# Side-chain replacements in a minibinder against an Anaeromyxobacter DUF2383 protein

The starting design was a 70-residue minibinder that laid its second and third helices across a mostly helical face of the target, a DUF2383 domain-containing protein from Anaeromyxobacter. All structures and binding outcomes here were computed, not measured.

Target sequence: MKESHVIAELSRLMELEIDALQAYDVAIAWVGGAGTTIGGELARFKVEHQRHALALHEALHALGGRAPDVEPDVQGVVIGALTPPLRRLNAQELLEAMRWNEQLTTAVYRKVLGTPLPADVRALVERAGDDEQRHLAWLEEALARAIWLDTSSVAALP

Starting binder: MIELIEEIMEELKDLKGDPVFVLVIMTKMQLILNRYKNSKDKTPETENRAKERLQDVLDFAKEPKKEKEQ

Predicted starting complex, target first:
């Protein structure tokens, strides 16, 4: 029972991280790539989400749990659901959407940390949650400073 | 799962003037449903996982809006 709870919580977080990777890919492409100011920072956050997904997967596997479905045909459907909504946004709205995504992710990390977890799992989830809070803080500052008004922040200079 | 979707939609009706937030919540619901519908294993476990994800979206949508409502 306790192991099944830990497996469920890790799976929950891993699904969030996998979906985040897809959302970041669409957002980075939309702003003109990792060479832009906004795209470069989003790309750095994506790398951290990749590390979280890998670490969560390893912890799941160690407990005998099954990873969320990440088959190419499932991921294609996820990407297809993300692309049209994100492409309709302007740069400010895109940053707001990414900020809401990170707030939701942060909220789920807090819920998971509010439950009993083995010490090594708790440490993993705490470290990942700290990274999510840094992503959120950057996005909030970017919105407060209206960084999309700088022409080099979007619509790429290589 | 329909009950959770209806609750989320009800919460979105109560939200004023933030179309980006509404878009994000709608998109999250669609992602969860698409993943479940395209899952190779439709077991009680995969259905419960989808319900837990929808519950997370509902809980988030119900959180008091802080600076954004002001």
């Amino acid at each position: 029972m306790k192991e099944s709870h830990v497996i469920a919580e890790l799976s929950r977080l891993m699904e969030l991280e996998i979906d985040a990777l897809q959302a970041y890919d669409v957002a980075i492409a939309w702003v003109g790539g990792a060479g832009t100011t906004i795209g470069g920072e989003l790309a750095r956050f994506k790398v951290e989400h990749q590390r979280h997904a890998l670490a969560l997967h390893e912890a799941l596997h160690a407990l005998g749990g099954r990873a969320p479905d990440v088959e190419p045909d499932v991921q294609g459907v996820v990407i297809g659901a993300l692309t049209p909504p994100l492409r309709r946004l302007n740069a400010q709205e895109l940053l707001e959407a990414m900020r809401w995504n990170e707030q939701l992710t942060t909220a789920v990390y807090r819920k998971v940390l509010g439950t009993p977890l083995p010490a090594d799992v708790r440490a993993l989830v705490e470290r990942a949650g700290d990274d999510e809070q840094r992503h959120l803080a950057w996005l909030e500052e970017a919105l407060a400073r209206a960084i999309w008004l700088d022409t080099s922040s979007v619509a790429a200079l290589p | 799962m329909i009950e959770l979707i209806e609750e989320i939609m009800e919460e979105l009706k109560d939200l004023k003037g933030d179309p980006v937030f509404v878009l994000v919540i709608m998109t999250k619901m669609q992602l969860i449903l698409n993943r479940y519908k395209n899952s190779k294993d439709k077991t009680p476990e995969t259905e419960n996982r989808a319900k837990e994800r929808l519950q997370d979206v509902l809980d988030f949508a119900k959180e008091p809006k802080k600076e954004k409502e002001q």

On binder helix 2, Val20, Leu23 and Val24 covered the target around Leu89 and Ala97. Binder Phe21 and, from helix 3, Phe60 both leaned on target Trp100. The other end of the site was charged: binder Arg35 paired with target Asp19, binder Arg53 with target Glu15, and binder Asp56 with target Arg12 and Lys111. Each step was made on the baseline, the best design up to that point.

## Step 1: Lys28Arg

The Lys28Arg variant was predicted to bind about as well as the baseline. On helix 2, the lysine had hydrogen-bonded to target Asn101. Arginine kept that bond and also reached target Asp19, Leu104 and the Leu16 backbone. Lost packing on helix 3 may have offset this, and the lysine stayed.

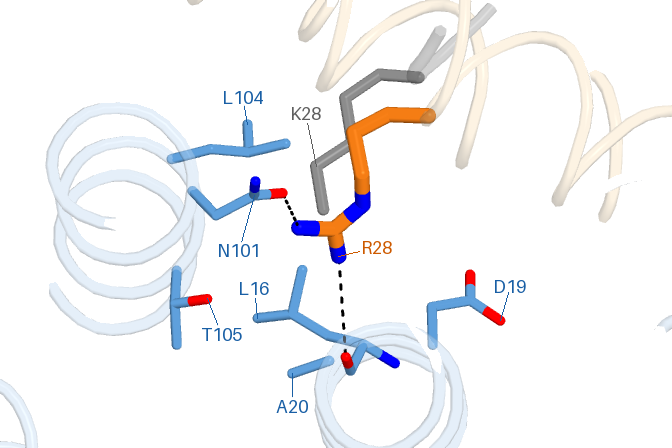
Lys28Arg, with the old side chain gray, the new one orange, and target residues including Leu16, Asp19, Asn101 and Leu104 blue. Dashes in these pictures mark polar contacts in a single prediction; the text follows the consensus of the predictions, so the two can differ.

## Step 2: Lys68Asp

For the Lys68Asp variant, the computed strength of binding held roughly steady. Near the binder's C terminus, the lysine had touched target Trp100 while sitting close to the like charge of target Arg99. Aspartate made no lasting contact, so lost packing and relieved repulsion perhaps cancelled. It was not kept.

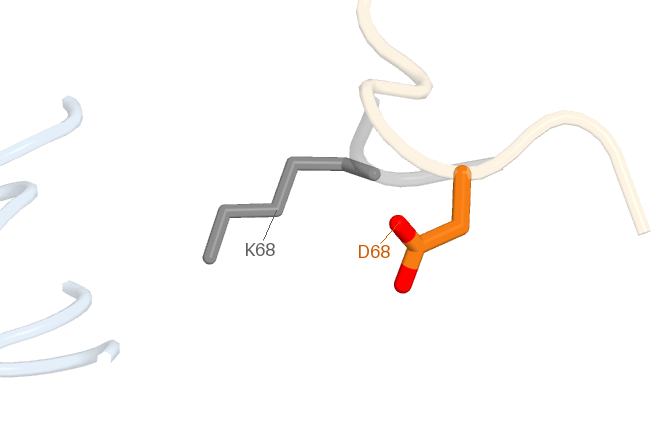
Lys68Asp, with the old binder laid onto the new pose and no target residue near enough to draw.

## Step 3: Phe21His and Arg35Lys

Introduced together, Phe21His and Arg35Lys were neutral for predicted binding, leaving the baseline unchanged. Histidine lay against target Trp100 as phenylalanine had. Lysine gave up arginine's hydrogen bond to the target Asp69 backbone but paired with both Glu15 and Asp19 of the target. Each replacement seemed to preserve the essential chemistry.

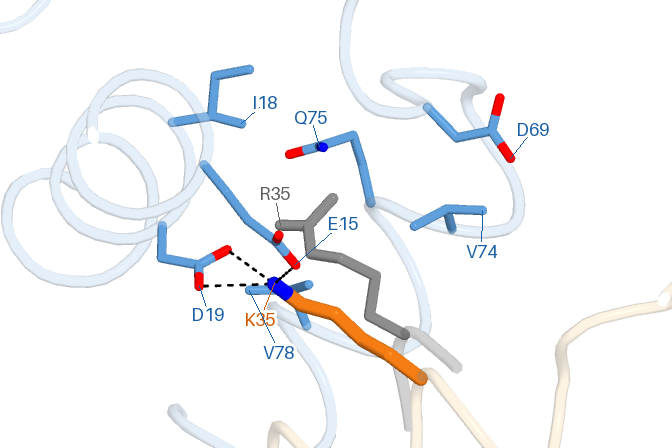
Arg35Lys among target Glu15, Asp19, Asp69 and Val78.

## Step 4: Lys40Leu

The modelled interface after Lys40Leu was plausibly as stable as before. Both versions of this binder loop residue rested on target Glu71 and made a backbone hydrogen bond with target Asp69, neither of which requires a positive charge. Lysine was retained.

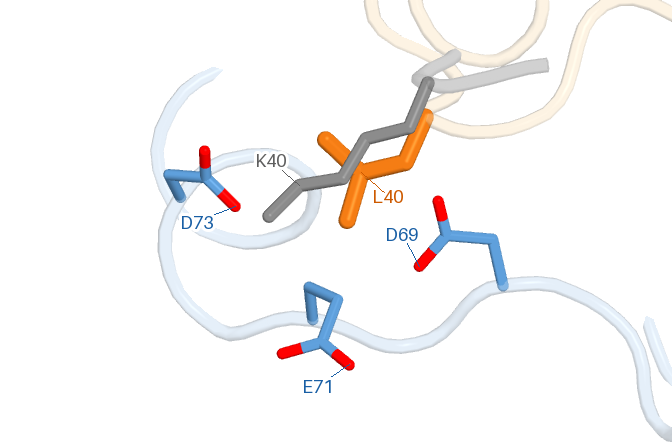
Lys40Leu beside target Asp69, Glu71 and Asp73.

## Step 5: Lys40Glu and Asp56Ser

With Lys40Glu and Asp56Ser in place, the binder was predicted to underperform the baseline. Glutamate lost the lysine's contacts and brought a negative charge near target Asp73. On helix 3, serine traded salt bridges to target Arg12 and Lys111 for a hydrogen bond to that arginine. Either change could explain the loss, and both were dropped.

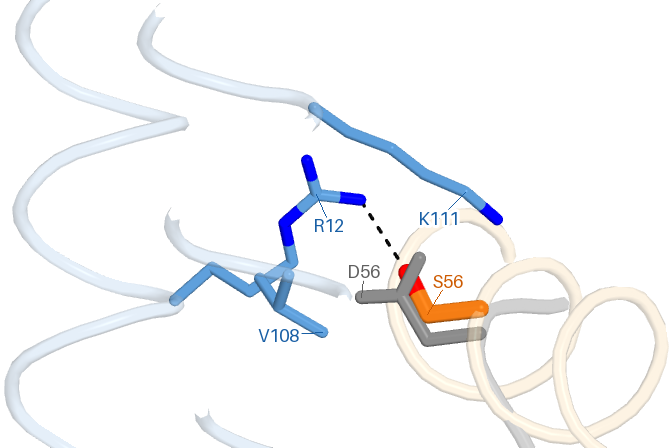
Asp56Ser facing target Arg12, Val108 and Lys111.

## Step 6: Arg35Trp

The Arg35Trp variant was expected to bind the target less well and was set aside. Tryptophan only grazed target Glu15, and the salt bridge to target Asp19 and the bond to the target Asp69 backbone disappeared. A bulky neutral ring was probably a poor substitute for a cation in this acidic patch.

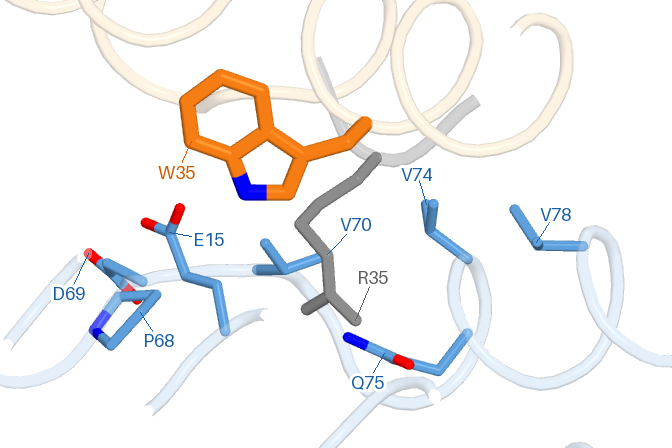
Arg35Trp near target Glu15, Asp69, Val74 and Val78.

## Step 7: Thr27Asn and Glu52Gln

For the variant with Thr27Asn and Glu52Gln, the predicted strength of binding grew, and it became the baseline. On helix 2, asparagine touched target Leu82 just as threonine had. On helix 3, glutamine settled against target Arg12, whereas glutamate had found no steady partner. Nearby, binder Arg49 gained packing on target Ser11 and Arg12. That suggests a closer fit along helix 3, but neither replacement was tested alone.

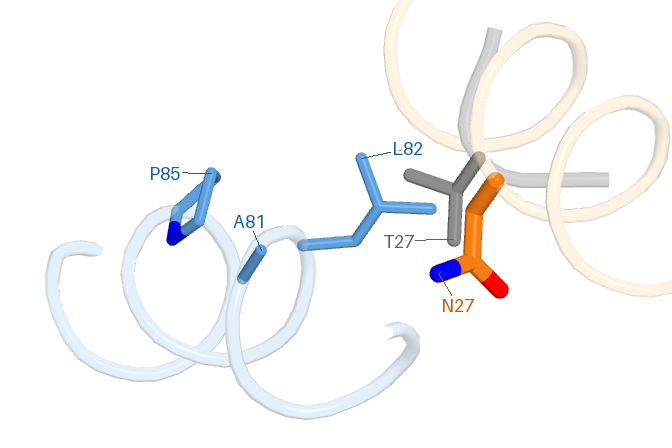
Thr27Asn beside target Ala81, Leu82 and Pro85.

## Step 8: Val20Phe and Leu31Gln

Introduced into the new baseline, Val20Phe and Leu31Gln were a setback for computed binding and were not kept. Phenylalanine held valine's contacts with target Glu93 and Ala97 but not Glu96, and binder Leu23 came away from target Pro85 and Leu89, as though the larger ring had propped up helix 2. Glutamine added a backbone hydrogen bond at target Asp19, where leucine had by then been resting, though burying an amide may have carried its own cost.

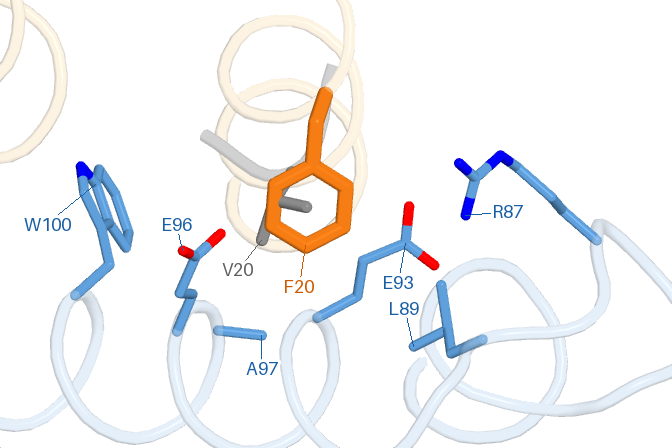
Val20Phe among target Leu89, Glu93, Glu96 and Ala97.

## Step 9: Val57Leu

After Val57Leu, the modelled interface looked about as stable as before, so valine stayed. Leucine reached from helix 3 to sit against target Leu104, which valine had only brushed. Binder Leu23 and Arg49 each lost some packing, possibly cancelling the gain.

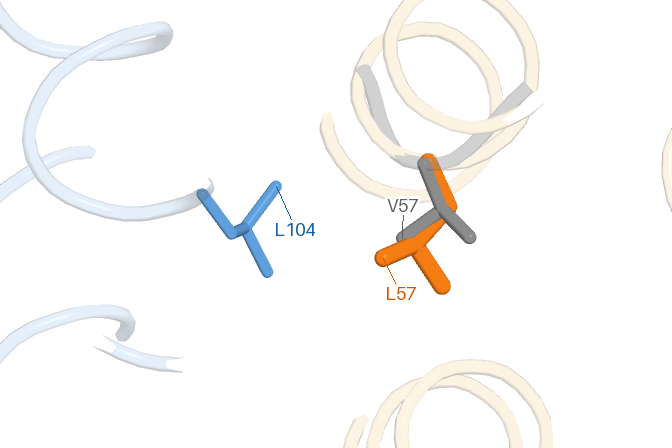
Val57Leu next to target Leu104.

## Step 10: Arg53Ser and Phe60Tyr

With Arg53Ser and Phe60Tyr in place, predicted binding fell far below the baseline, and the pair was discarded. Arginine had by now been bridging target Glu15 and Asp19; serine managed only a hydrogen bond to the former. Binder Arg49 also lost its salt bridge to target Glu15. Tyrosine stayed against target Gln103 and Leu104, hydrogen-bonding to the glutamine, but exchanged packing on target Trp100 for a bond to its backbone. The lost charge pairing seems the likelier cause, though the effects were not separated.

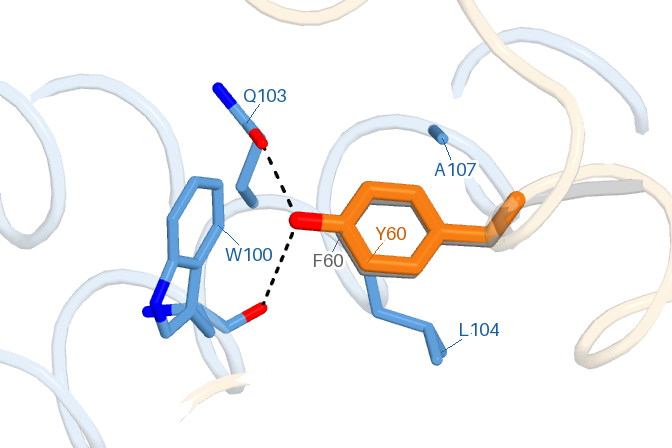
Phe60Tyr with target Trp100, Gln103, Leu104 and Ala107.

## Step 11: Asp18Asn and Phe60Trp

The variant carrying Asp18Asn and Phe60Trp was predicted to bind about equally well, and the baseline stood. In a binder loop, asparagine gave up only a glancing contact with target Trp100. Tryptophan preserved phenylalanine's packing on target Trp100, Gln103 and Leu104 and hydrogen-bonded to the glutamine, so there was apparently room for a larger ring.

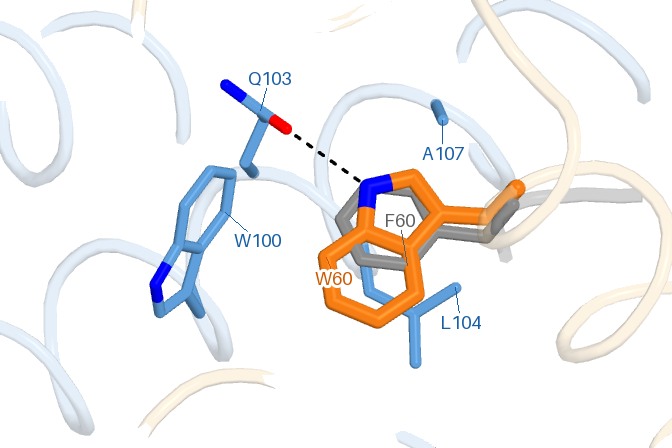
Phe60Trp with target Trp100, Gln103, Leu104 and Ala107.

## Step 12: Lys28Ile and Asp56Glu

For the variant with Lys28Ile and Asp56Glu, the computed strength of binding shrank, and neither was carried forward. Isoleucine lay on target Leu104 instead of Asn101. Glutamate kept the salt bridges to target Arg12 and Lys111, but binder Gln52 left target Arg12, and binder Arg35 lost its bridge to target Glu15. Either the longer acid or the loss of lysine's polar tip could have been responsible.

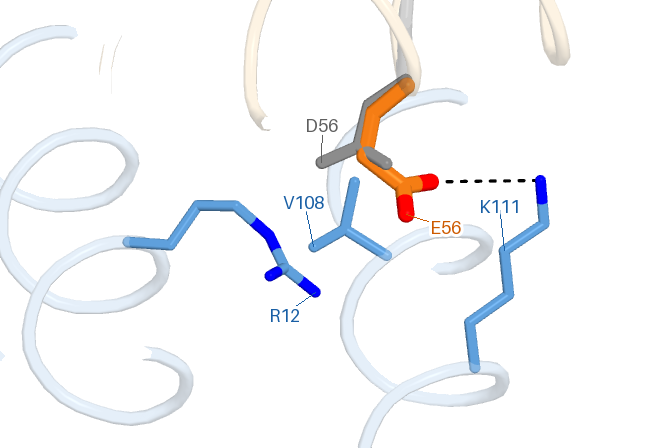
Asp56Glu facing target Arg12, Val108 and Lys111.

## Step 13: Pro64Ile

Introduced alone, Pro64Ile was an improvement for predicted binding and joined the baseline. Proline, late in helix 3, had made no consistent target contact. Isoleucine packed against target Trp100, while binder Lys65 withdrew from it. A hydrophobic side chain probably suited the indole better, and removing proline may also have steadied the helix.

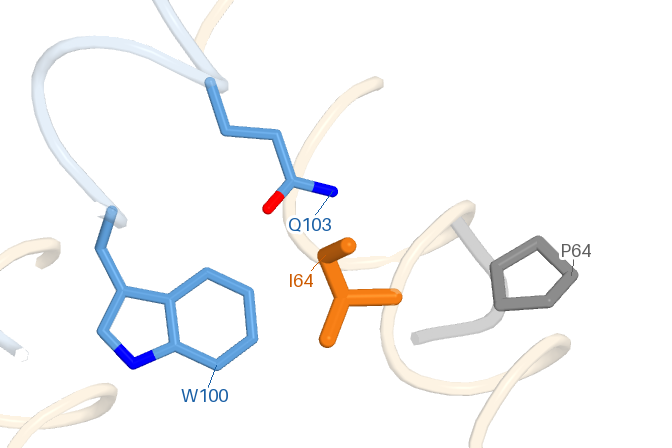
Pro64Ile beside target Trp100 and Gln103.

## Step 14: Val20Ala and Arg35Glu

The modelled interface after Val20Ala and Arg35Glu was much less stable, and both were rejected. Alanine no longer reached target Glu93. Glutamate put a negative charge next to target Glu15 and Asp19, the very residues arginine had paired with. Repulsion is the natural reading, consistent with the earlier replacements at binder position 35, although alanine may have contributed.

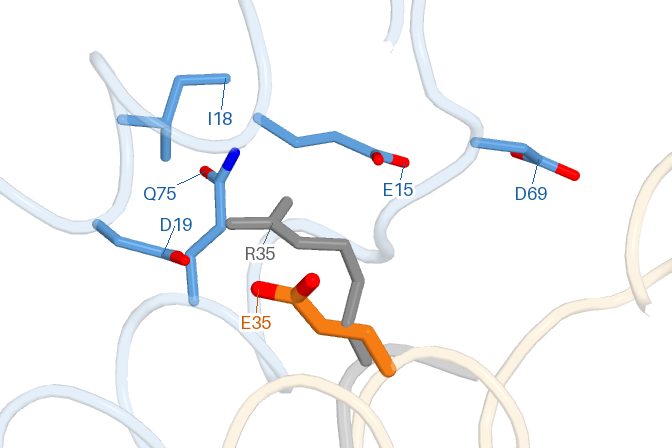
Arg35Glu near target Glu15, Asp19 and Asp69.

## Step 15: Phe21Glu and Ile64Val

With Phe21Glu and Ile64Val in place, the binder was predicted to fall short of the baseline, which stayed as it was. Both new side chains still touched target Trp100, so the contacts alone do not explain the result. A carboxylate against the indole, or thinner coverage by valine, might account for it.

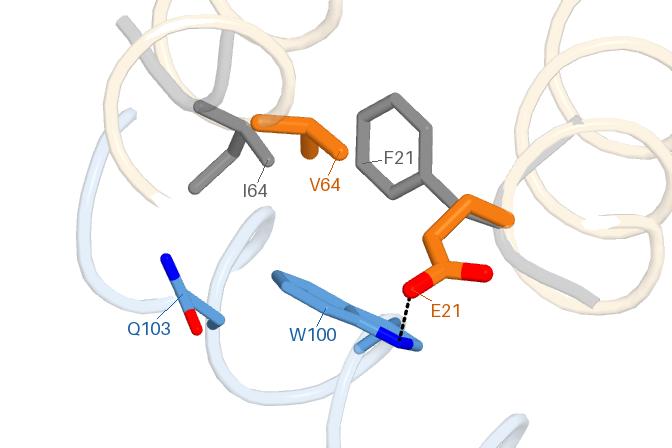
Ile64Val and Phe21Glu with target Trp100 and Gln103.

## Step 16: Phe21Leu

The Phe21Leu variant was expected to bind about as well as the baseline and was not adopted. Leucine took over phenylalanine's contact with target Trp100, suggesting that this position did not need an aromatic ring.

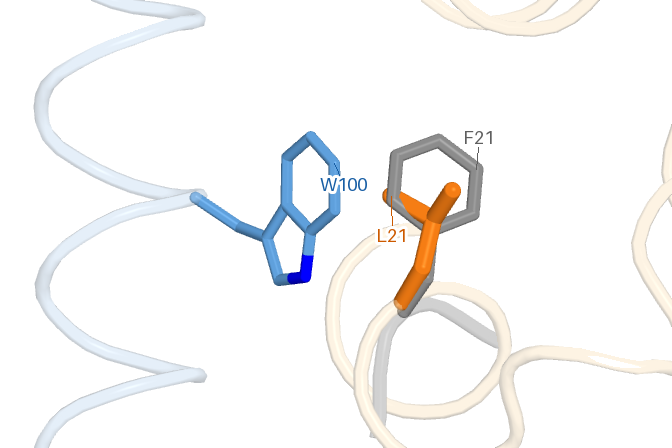
Phe21Leu against target Trp100.

## The final design: Thr27Asn, Glu52Gln and Pro64Ile

The best design carried the replacements from steps 7 and 13. It was predicted to bind far better than the start, with a confidently modelled interface.

Final binder: MIELIEEIMEELKDLKGDPVFVLVIMNKMQLILNRYKNSKDKTPETENRAKQRLQDVLDFAKEIKKEKEQ

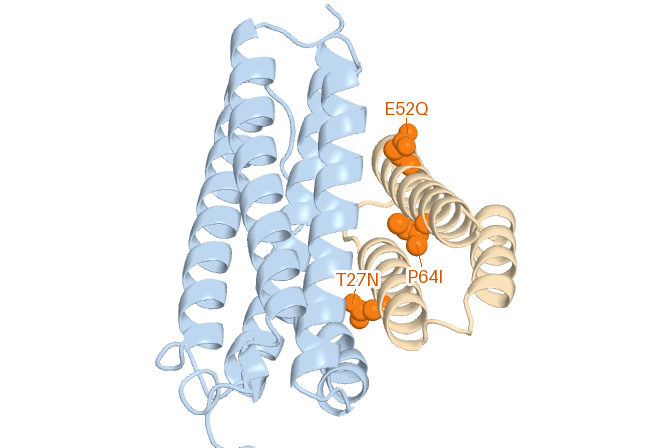
The final complex, with the target pale blue, the binder pale orange, and the Thr27Asn, Glu52Gln and Pro64Ile side chains as orange spheres.

## What this target wants from a binder

The predictions favored positive charge opposite target Glu15 and Asp19, supplied by binder Arg35, Arg49 and Arg53. Lysine also served at binder position 35, but variants with tryptophan or glutamate there, or serine at 53, fared worse. Opposite target Arg12 and Lys111, binder Asp56 remained the safest choice, although its alternatives were only tried alongside other replacements. Binder Asn27 and Gln52 were favored as a pair.

Around target Trp100, the predictions favored uncharged packing from the binder: phenylalanine, leucine or histidine at 21, phenylalanine or tryptophan at 60, and isoleucine at 64. Binder Val20, Leu23 and Val24 extended that surface with modest aliphatic side chains, while lysine or arginine at 28 reached target Asn101. On the evidence of paired replacements, acids at binder positions 21 and 40 and marked size changes at 20 are best avoided.